# Mutating a nanobody against a DUF3168 protein

The target is a DUF3168 domain-containing protein from Nitratidesulfovibrio. The site brings together its N-terminal segment, the following helix, a later loop and the C-terminal end of the chain shown.

Target sequence: MSGVDFEQVMQAALAADAGVAGIVSRRIFPLSAPKGAPLPFITYQRVSGAPEAVLDGDAPCERISIQIDAWAKTYAEAKRLAKAVRGVMTGAEFAAELDEDRDLSDEEARVCRVSMDFIVWA

Starting nanobody: QVQLVETGGGLVQAGGSLRLSCAASGSTSSLRLMGWFRQAPGKEREFVATILWSSGFTYYADSVKGRFTISRDNGKNMVYLQMHSLKPEDTAIYYCAAGERIISLFRQSELYWGQGTQVTVSS

Here is the predicted structure of the unmutated complex.
């Protein structure tokens, strides 16, 4: 399928979700946040995407792996943001699978991060 | 079951404008998106524009951004594609599509399709 970028549509759906937008506004960035971007924010990146064989398909189903990180000043804020993101991704609109998550902190930067790996079959 | 009927295609001169309409009928309360794809002779069907039904958020292919506008009516059974500054390269059969999930944009077998309407842009 040509002309539709999964990451762009995903970013738009996250930005349109009231729960997510209520926490980060439009601060949803590919790869890394701009210098000086205020917390909280979201970053995302495609980890992999590969065709898979399908039983019924005229075209192969693609296994898309997306990493989405929820960044915040505190652990509680990061977990709340991560929950909102997970709700969008695993809900009806994307039906993604949460493959793995990790709670991370950087004491030097004084930031907390919840990193989530989602699998989307597209 | 959802049925889609496109109208508004035709012949137009380059630089001109055209408005396509798509009426959805059947079990439309389950729809989460509607949109437009197009297929030129000898080419694969390509994405043009979509609108997310509940939020009204719109997304456009780069080739039409700034020239085409997708919109919906308040009754949520109609979607429109307003096309301006048309080019011969826009000549194609335009198909209305509808999906019950956003991911359906990436799984064409999950989309409902109309029969298509021809748009021809002459130089």
């Amino acid at each position: 399928m040509s002309g539709v970028d999964f990451e762009q549509v995903m970013q738009a759906a996250l930005a349109a979700d009231a729960g997510v937008a209520g926490i980060v506004s439009r601060r949803i960035f590919p790869l890394s946040a701009p210098k000086g971007a205020p917390l909280p924010f979201i970053t995302y990146q495609r980890v992999s995407g590969a065709p898979e064989a399908v039983l019924d398909g005229d075209a192969p189903c693609e296994r898309i792996s997306i990493q989405i990180d929820a960044w915040a000043k505190t652990y509680a804020e990061a977990k709340r943001l991560a929950k909102a993101v997970r709700g969008v991704m695993t809900g009806a609109e994307f039906a993604a699978e949460l493959d793995e998550d990790r709670d991370l902190s950087d004491e030097e930067a004084r930031v907390c991060r919840v990193s989530m790996d989602f699998i989307v079959w597209a | 079951q959802v049925q889609l009927v496109e109208t508004g295609g035709g012949l137009v001169q380059a630089g001109g404008s055209l408005r396509l309409s798509c009426a959805a009928s059947g079990s439309t309360s389950s729809l989460r998106l509607m949109g437009w794809f197009r297929q030129a002779p000898g080419k694969e069907r390509e994405f043009v524009a979509t609108i997310l039904w509940s939020s009204g958020f719109t997304y456009y292919a780069d080739s039409v951004k700034g020239r085409f506008t997708i919109s919906r009516d308040n009754g949520k059974n109609m979607v429109y594609l307003q096309m301006h500054s048309l080019k011969p390269e826009d000549t194609a059969i335009y198909y209305c599509a509808a999906g019950e999930r956003i991911i359906s944009l990436f799984r064409q077998s999950e989309l409902y399709w109309g029969q298509g309407t021809q748009v021809t842009v002459s130089s």

All structures and binding changes here are computed predictions, not measurements. Numbering is sequential along each chain rather than by an antibody scheme. Every mutation is in the binder, and each trial is compared with the running best, initially the starting nanobody.

## Trial 1: R101T and R107K

What follows from replacing two CDR3 arginines?

Prediction: Modelled affinity decreases with R101T and R107K. T101 rests against target E93, which the arginine only grazed, and K107 keeps the hydrogen bond to target W121's backbone. Binder F106 loses contact with target V9, a possible cost that cannot be assigned to either mutation.

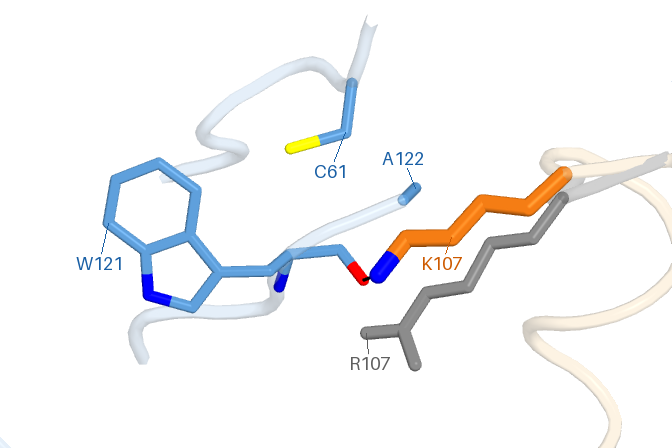
R107K is shown near target W121 and A122, with the old side chain gray, the new one orange and target residues blue. Only one of the repeated predictions is pictured each time, with dashes for its possible hydrogen bonds; the discussion ignores those that don't recur across predictions.

## Trial 2: Y59N, I102L and R107K

How does R107K fare alongside Y59N and I102L?

Prediction: Expected affinity is about the same, so the start remains the running best. In CDR2, N59 trades packing against target V4, Q8 and V9 for a hydrogen bond to Q8. In CDR3, L102 adds contact with target V9, so gains and losses may cancel.

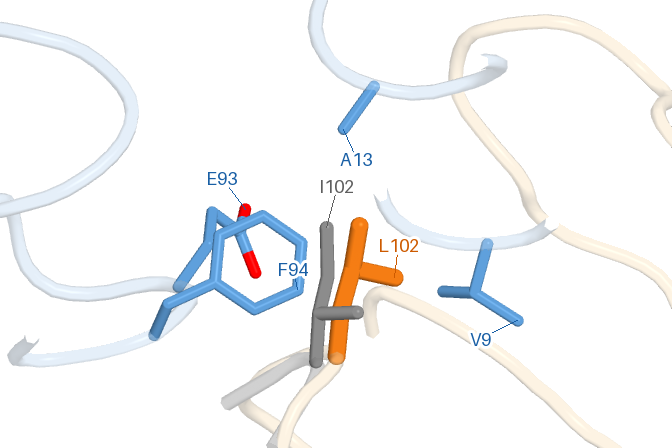
I102L is shown with target V9, A13, E93 and F94.

## Trial 3: S54F and I102A

What if a CDR2 side chain grows while a CDR3 side chain shrinks?

Prediction: S54F and I102A increase predicted affinity and are carried forward. S54 had no steady contact, whereas F54 reaches target A12, A13 and E93. A102 still lies against target E93 and F94. The ring plausibly helps by covering the helix's alanines, though neither mutation is tested alone.

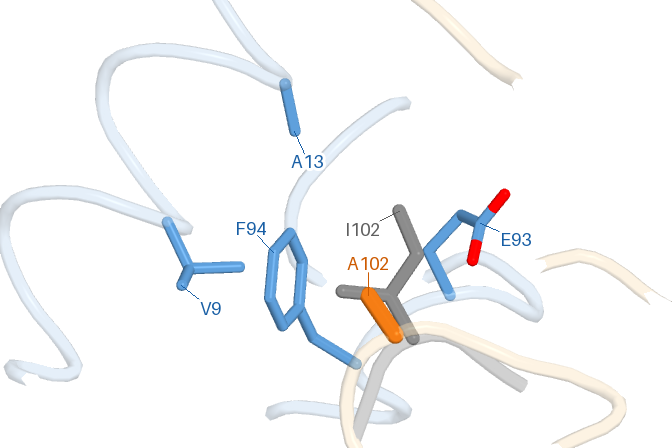
I102A is shown with target V9, A13, E93 and F94.

## Trial 4: L33T, L52M and Y59G

What do these three mutations in CDR1 and CDR2 do together?

Prediction: Computed affinity increases, and L33T, L52M and Y59G join the running best. M52 settles against target V9, which leucine only brushed. G59 gives up nearly all the tyrosine's contacts, and position 33 still has no steady partner. Binder F54 shifts from target A12 to D17, while binder S55 picks up A12. A flexible methionine and a missing ring may let CDR2 fit better, but their contributions cannot be separated.

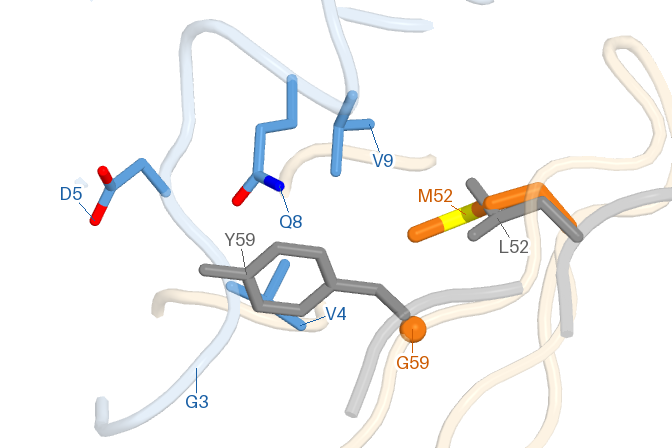
Y59G and L52M are shown with target V4, D5, Q8 and V9.

## Trial 5: F57V

What happens when valine replaces this CDR2 phenylalanine?

Prediction: F57V sharply decreases predicted affinity. F57 spans target V4, Q8, V9 and A12, a patch probably too broad for valine. The variant cannot be placed reliably on the target, so its contacts are unknown.

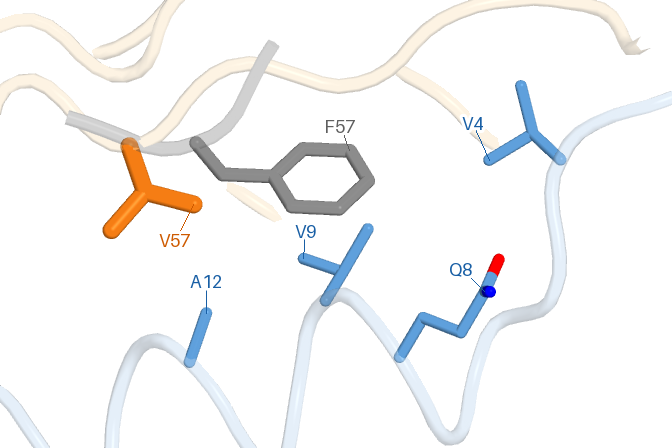
F57V is shown with target V4, Q8, V9 and A12.

## Trial 6: R101Y

How does an aromatic ring fare beside the target's loop?

Prediction: With R101Y, modelled affinity decreases. Tyrosine lies against target A92 and E93, which arginine only skimmed, but binder F54 loses target A13. That loss, or removing a positive charge near acidic E93, may outweigh the added packing.

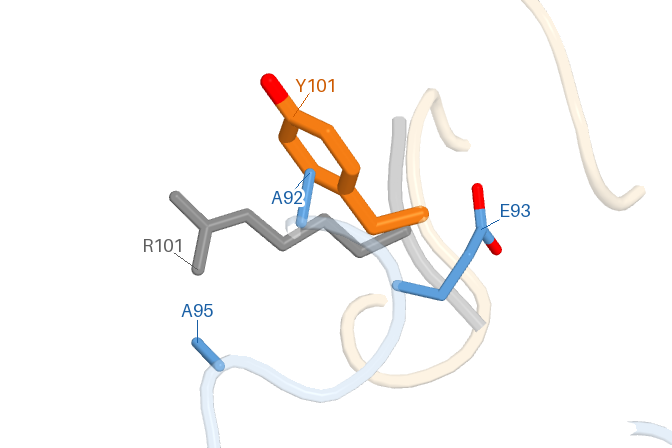
R101Y is shown with target A92, E93 and A95.

## Trial 7: L105T

What does a smaller, polar residue do at this CDR3 position?

Prediction: Expected affinity decreases with L105T. Both residues touch target M1, and binder F106 even gains target V4, so the contacts do not explain the result. Threonine's hydroxyl may be a poor neighbour for the nonpolar methionine.

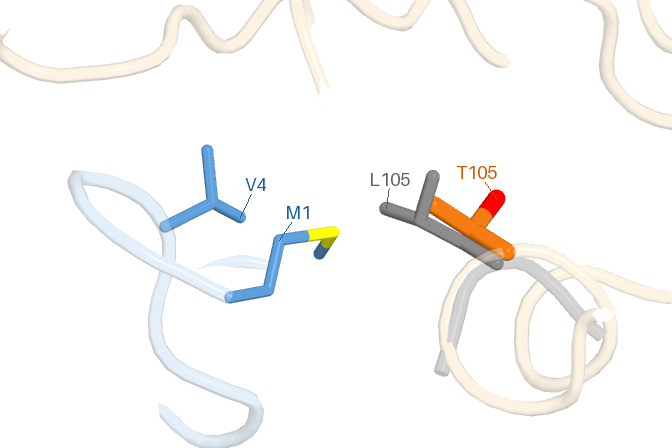
L105T is shown with target M1 and V4.

## Trial 8: L105I

And what does isoleucine do there?

Prediction: L105I increases computed affinity and is carried forward. Contact with target M1 persists, binder F106 gains target V4, and binder R101 now hydrogen-bonds to target A92's backbone and touches A95. Threonine shares isoleucine's beta branching and also brings the V4 contact, so the advantage may come from combining that shape with a larger, wholly nonpolar side chain.

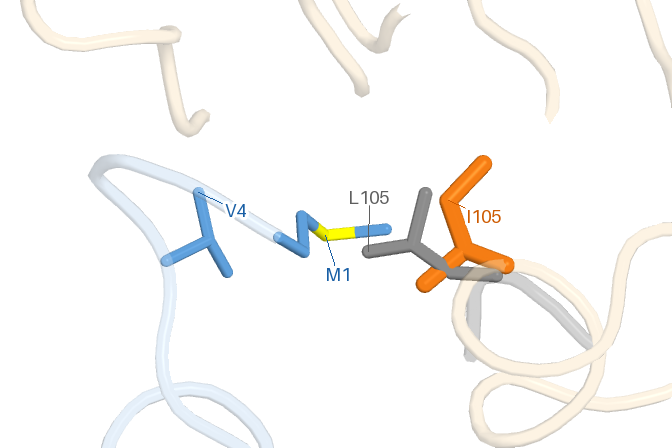
L105I is shown with target M1 and V4.

## Trial 9: F54Y

What does adding a hydroxyl to this ring do?

Prediction: F54Y leaves predicted affinity essentially unchanged, and the running best keeps F54. Tyrosine retains target A13, D17 and E93, adds a hydrogen bond to D17 and loses A16. The new bond may only repay the lost packing and the cost of displacing water.

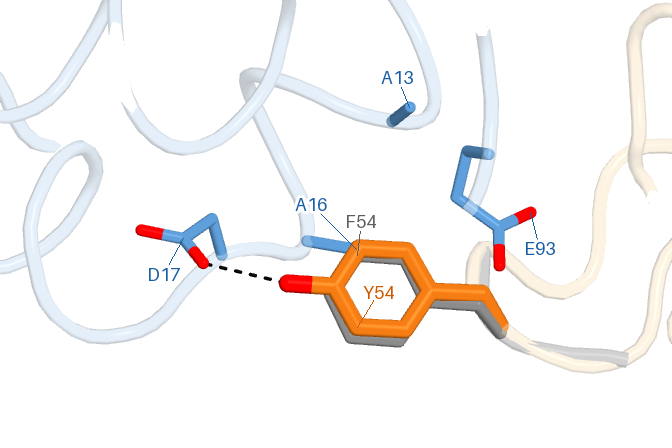
F54Y is shown with target A13, A16, D17 and E93.

## Trial 10: T33L, F54R and G59Y

What if two starting residues return alongside F54R?

Prediction: Together, T33L, F54R and G59Y greatly decrease modelled affinity. They remove the ring that covered target A13, A16, D17 and E93, and restore bulk near target V4. No dependable bound arrangement emerges, leaving the cause uncertain.

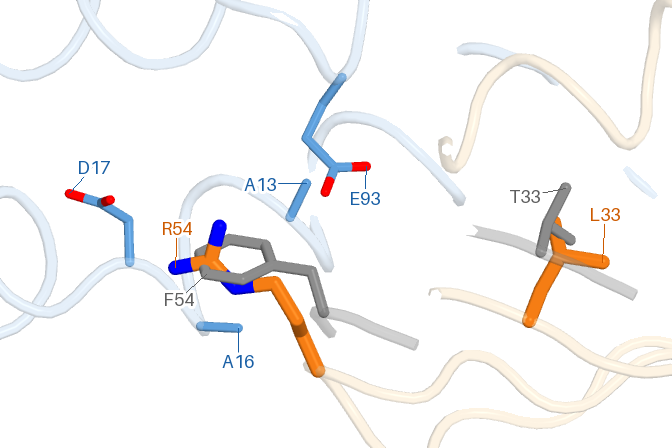
F54R and T33L are shown with target A13, A16, D17 and E93.

## Trial 11: F54W and I103F

How does the interface respond to two larger side chains?

Prediction: Expected affinity decreases steeply with F54W and I103F. W54 loses target A13 and A16. F103 gains target W121 but loses F94 and the backbone-to-backbone hydrogen bond with E93. Binder R101 also lets go of target A92 and A95. Extra bulk may push CDR3 out of register with that loop, though either mutation could contribute.

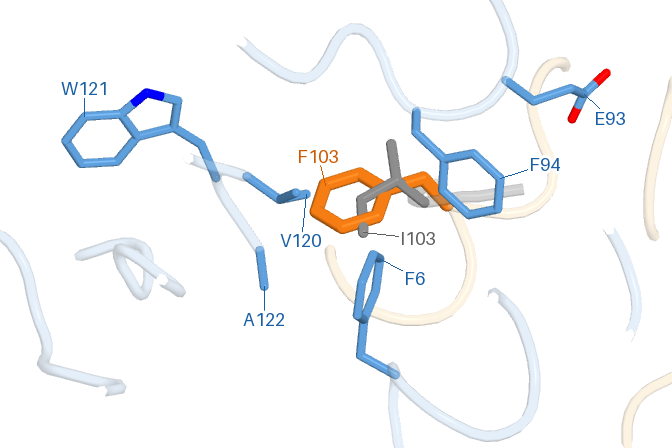
I103F is shown with target F6, E93, F94, V120, W121 and A122.

## Trial 12: R32K, A102L and I105G

What comes of changing one CDR1 and two CDR3 contact residues?

Prediction: R32K, A102L and I105G bring a large decrease in computed affinity. In the running best, R32 forms a salt bridge with target E93, A102 pairs with that glutamate's backbone, and I105 meets target M1. Glycine would remove the last side chain and might loosen CDR3, but the modelled complex is too uncertain to show what changes.

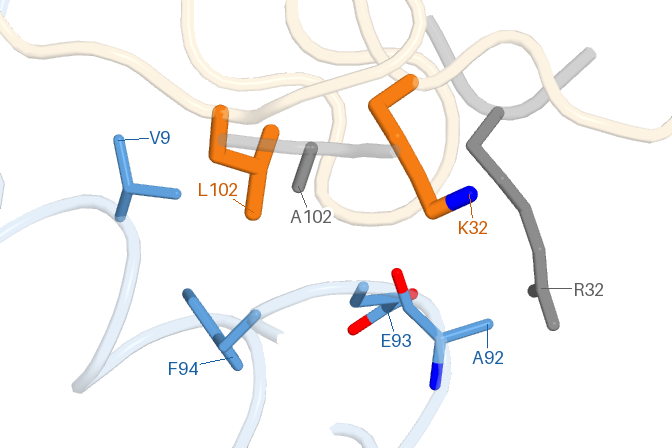
A102L and R32K are shown with target V9, A92, E93 and F94.

## Trial 13: M52L, F54R and A102I

How does F54R fare with M52L and A102I?

Prediction: Modelled affinity decreases sharply. R54 merely grazes target A16 in place of the ring's broad contact, and L52 draws back from target V9. I102 adds target F94, apparently too little to offset the reduced packing on the helix.

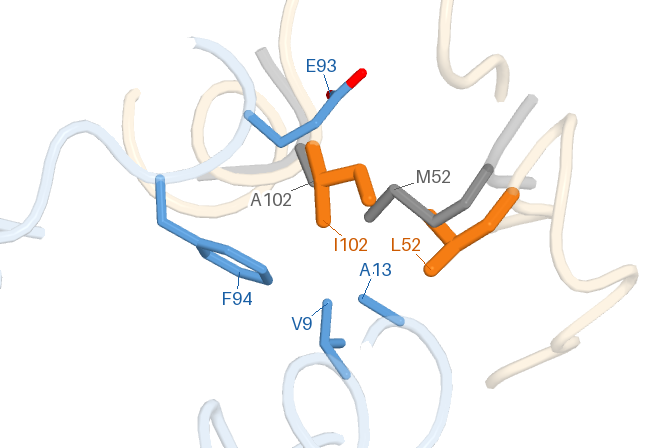
A102I and M52L are shown with target V9, A13, E93 and F94.

## Trial 14: M52L, F54R and S55T

What if S55T accompanies M52L and F54R instead?

Prediction: Again, predicted affinity decreases greatly. L52 keeps target V9, T55 extends from target A12 to A13 and A16, and R54 trades the ring's packing for a salt bridge with target E93. Binder R101 loses target A92 and A95. Every F54R variant fares badly, suggesting that charge cannot replace the ring, although F54R is never tested alone.

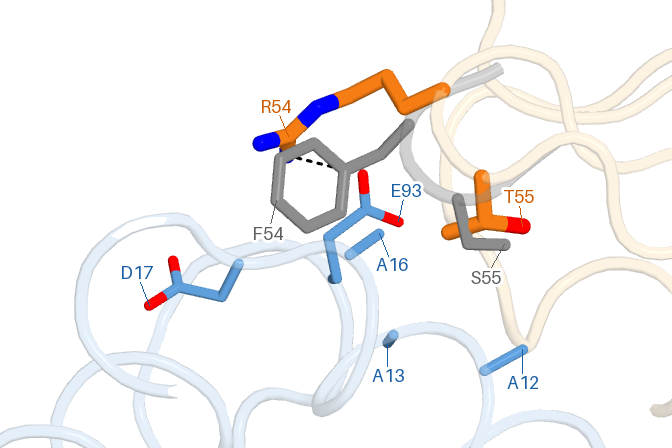
F54R and S55T are shown with target A12, A13, A16, D17 and E93.

## Trial 15: F106W

What does a larger ring do where the target's two ends meet?

Prediction: F106W decreases expected affinity. Both rings contact target M1, V4, D5, F6, V9 and A122. However, binder F54 loses target A13 and binder I103 loses target V120, suggesting that tryptophan fits at the expense of packing elsewhere.

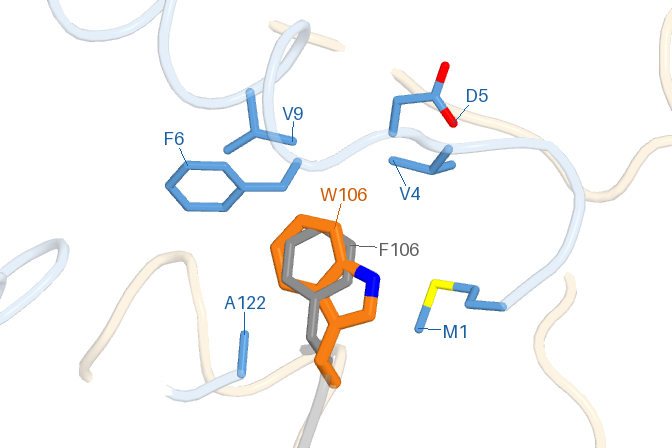
F106W is shown with target M1, V4, D5, F6, V9 and A122.

## The final design

The overall best comes from trial 8 and carries L33T, L52M, S54F, Y59G, I102A and L105I. Its predicted affinity is far higher than the start's, and its interface is modelled with confidence.

Final sequence: QVQLVETGGGLVQAGGSLRLSCAASGSTSSLRTMGWFRQAPGKEREFVATIMWFSGFTGYADSVKGRFTISRDNGKNMVYLQMHSLKPEDTAIYYCAAGERAISIFRQSELYWGQGTQVTVSS

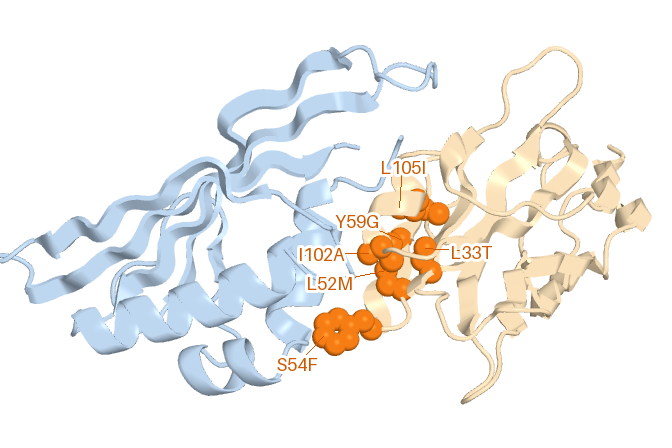
The final complex is shown with the target pale blue, the binder pale orange and side chains that differ from the start as orange spheres.

## What this target wants

The predictions favor nonpolar cover for the target's N-terminal segment and helix: binder F47, M52 and F57, with phenylalanine or tyrosine at 54. Small residues suit binder positions 55 and 59 in this combination.

At target E93, they favor a salt bridge from binder R32 and backbone pairing from binder A102 and I103, with binder R101 holding the neighbouring backbone. CDR3 also needs closely sized hydrophobic residues: I103 against target F6, F94 and V120, I105 against target M1, and F106 between the target's ends.

They disfavor shrinking binder F57, placing threonine at 105 or tyrosine at 101, and enlarging F106. Arginine at 54 and the F54W and I103F pair also look worth avoiding, though that evidence comes only from combined mutations.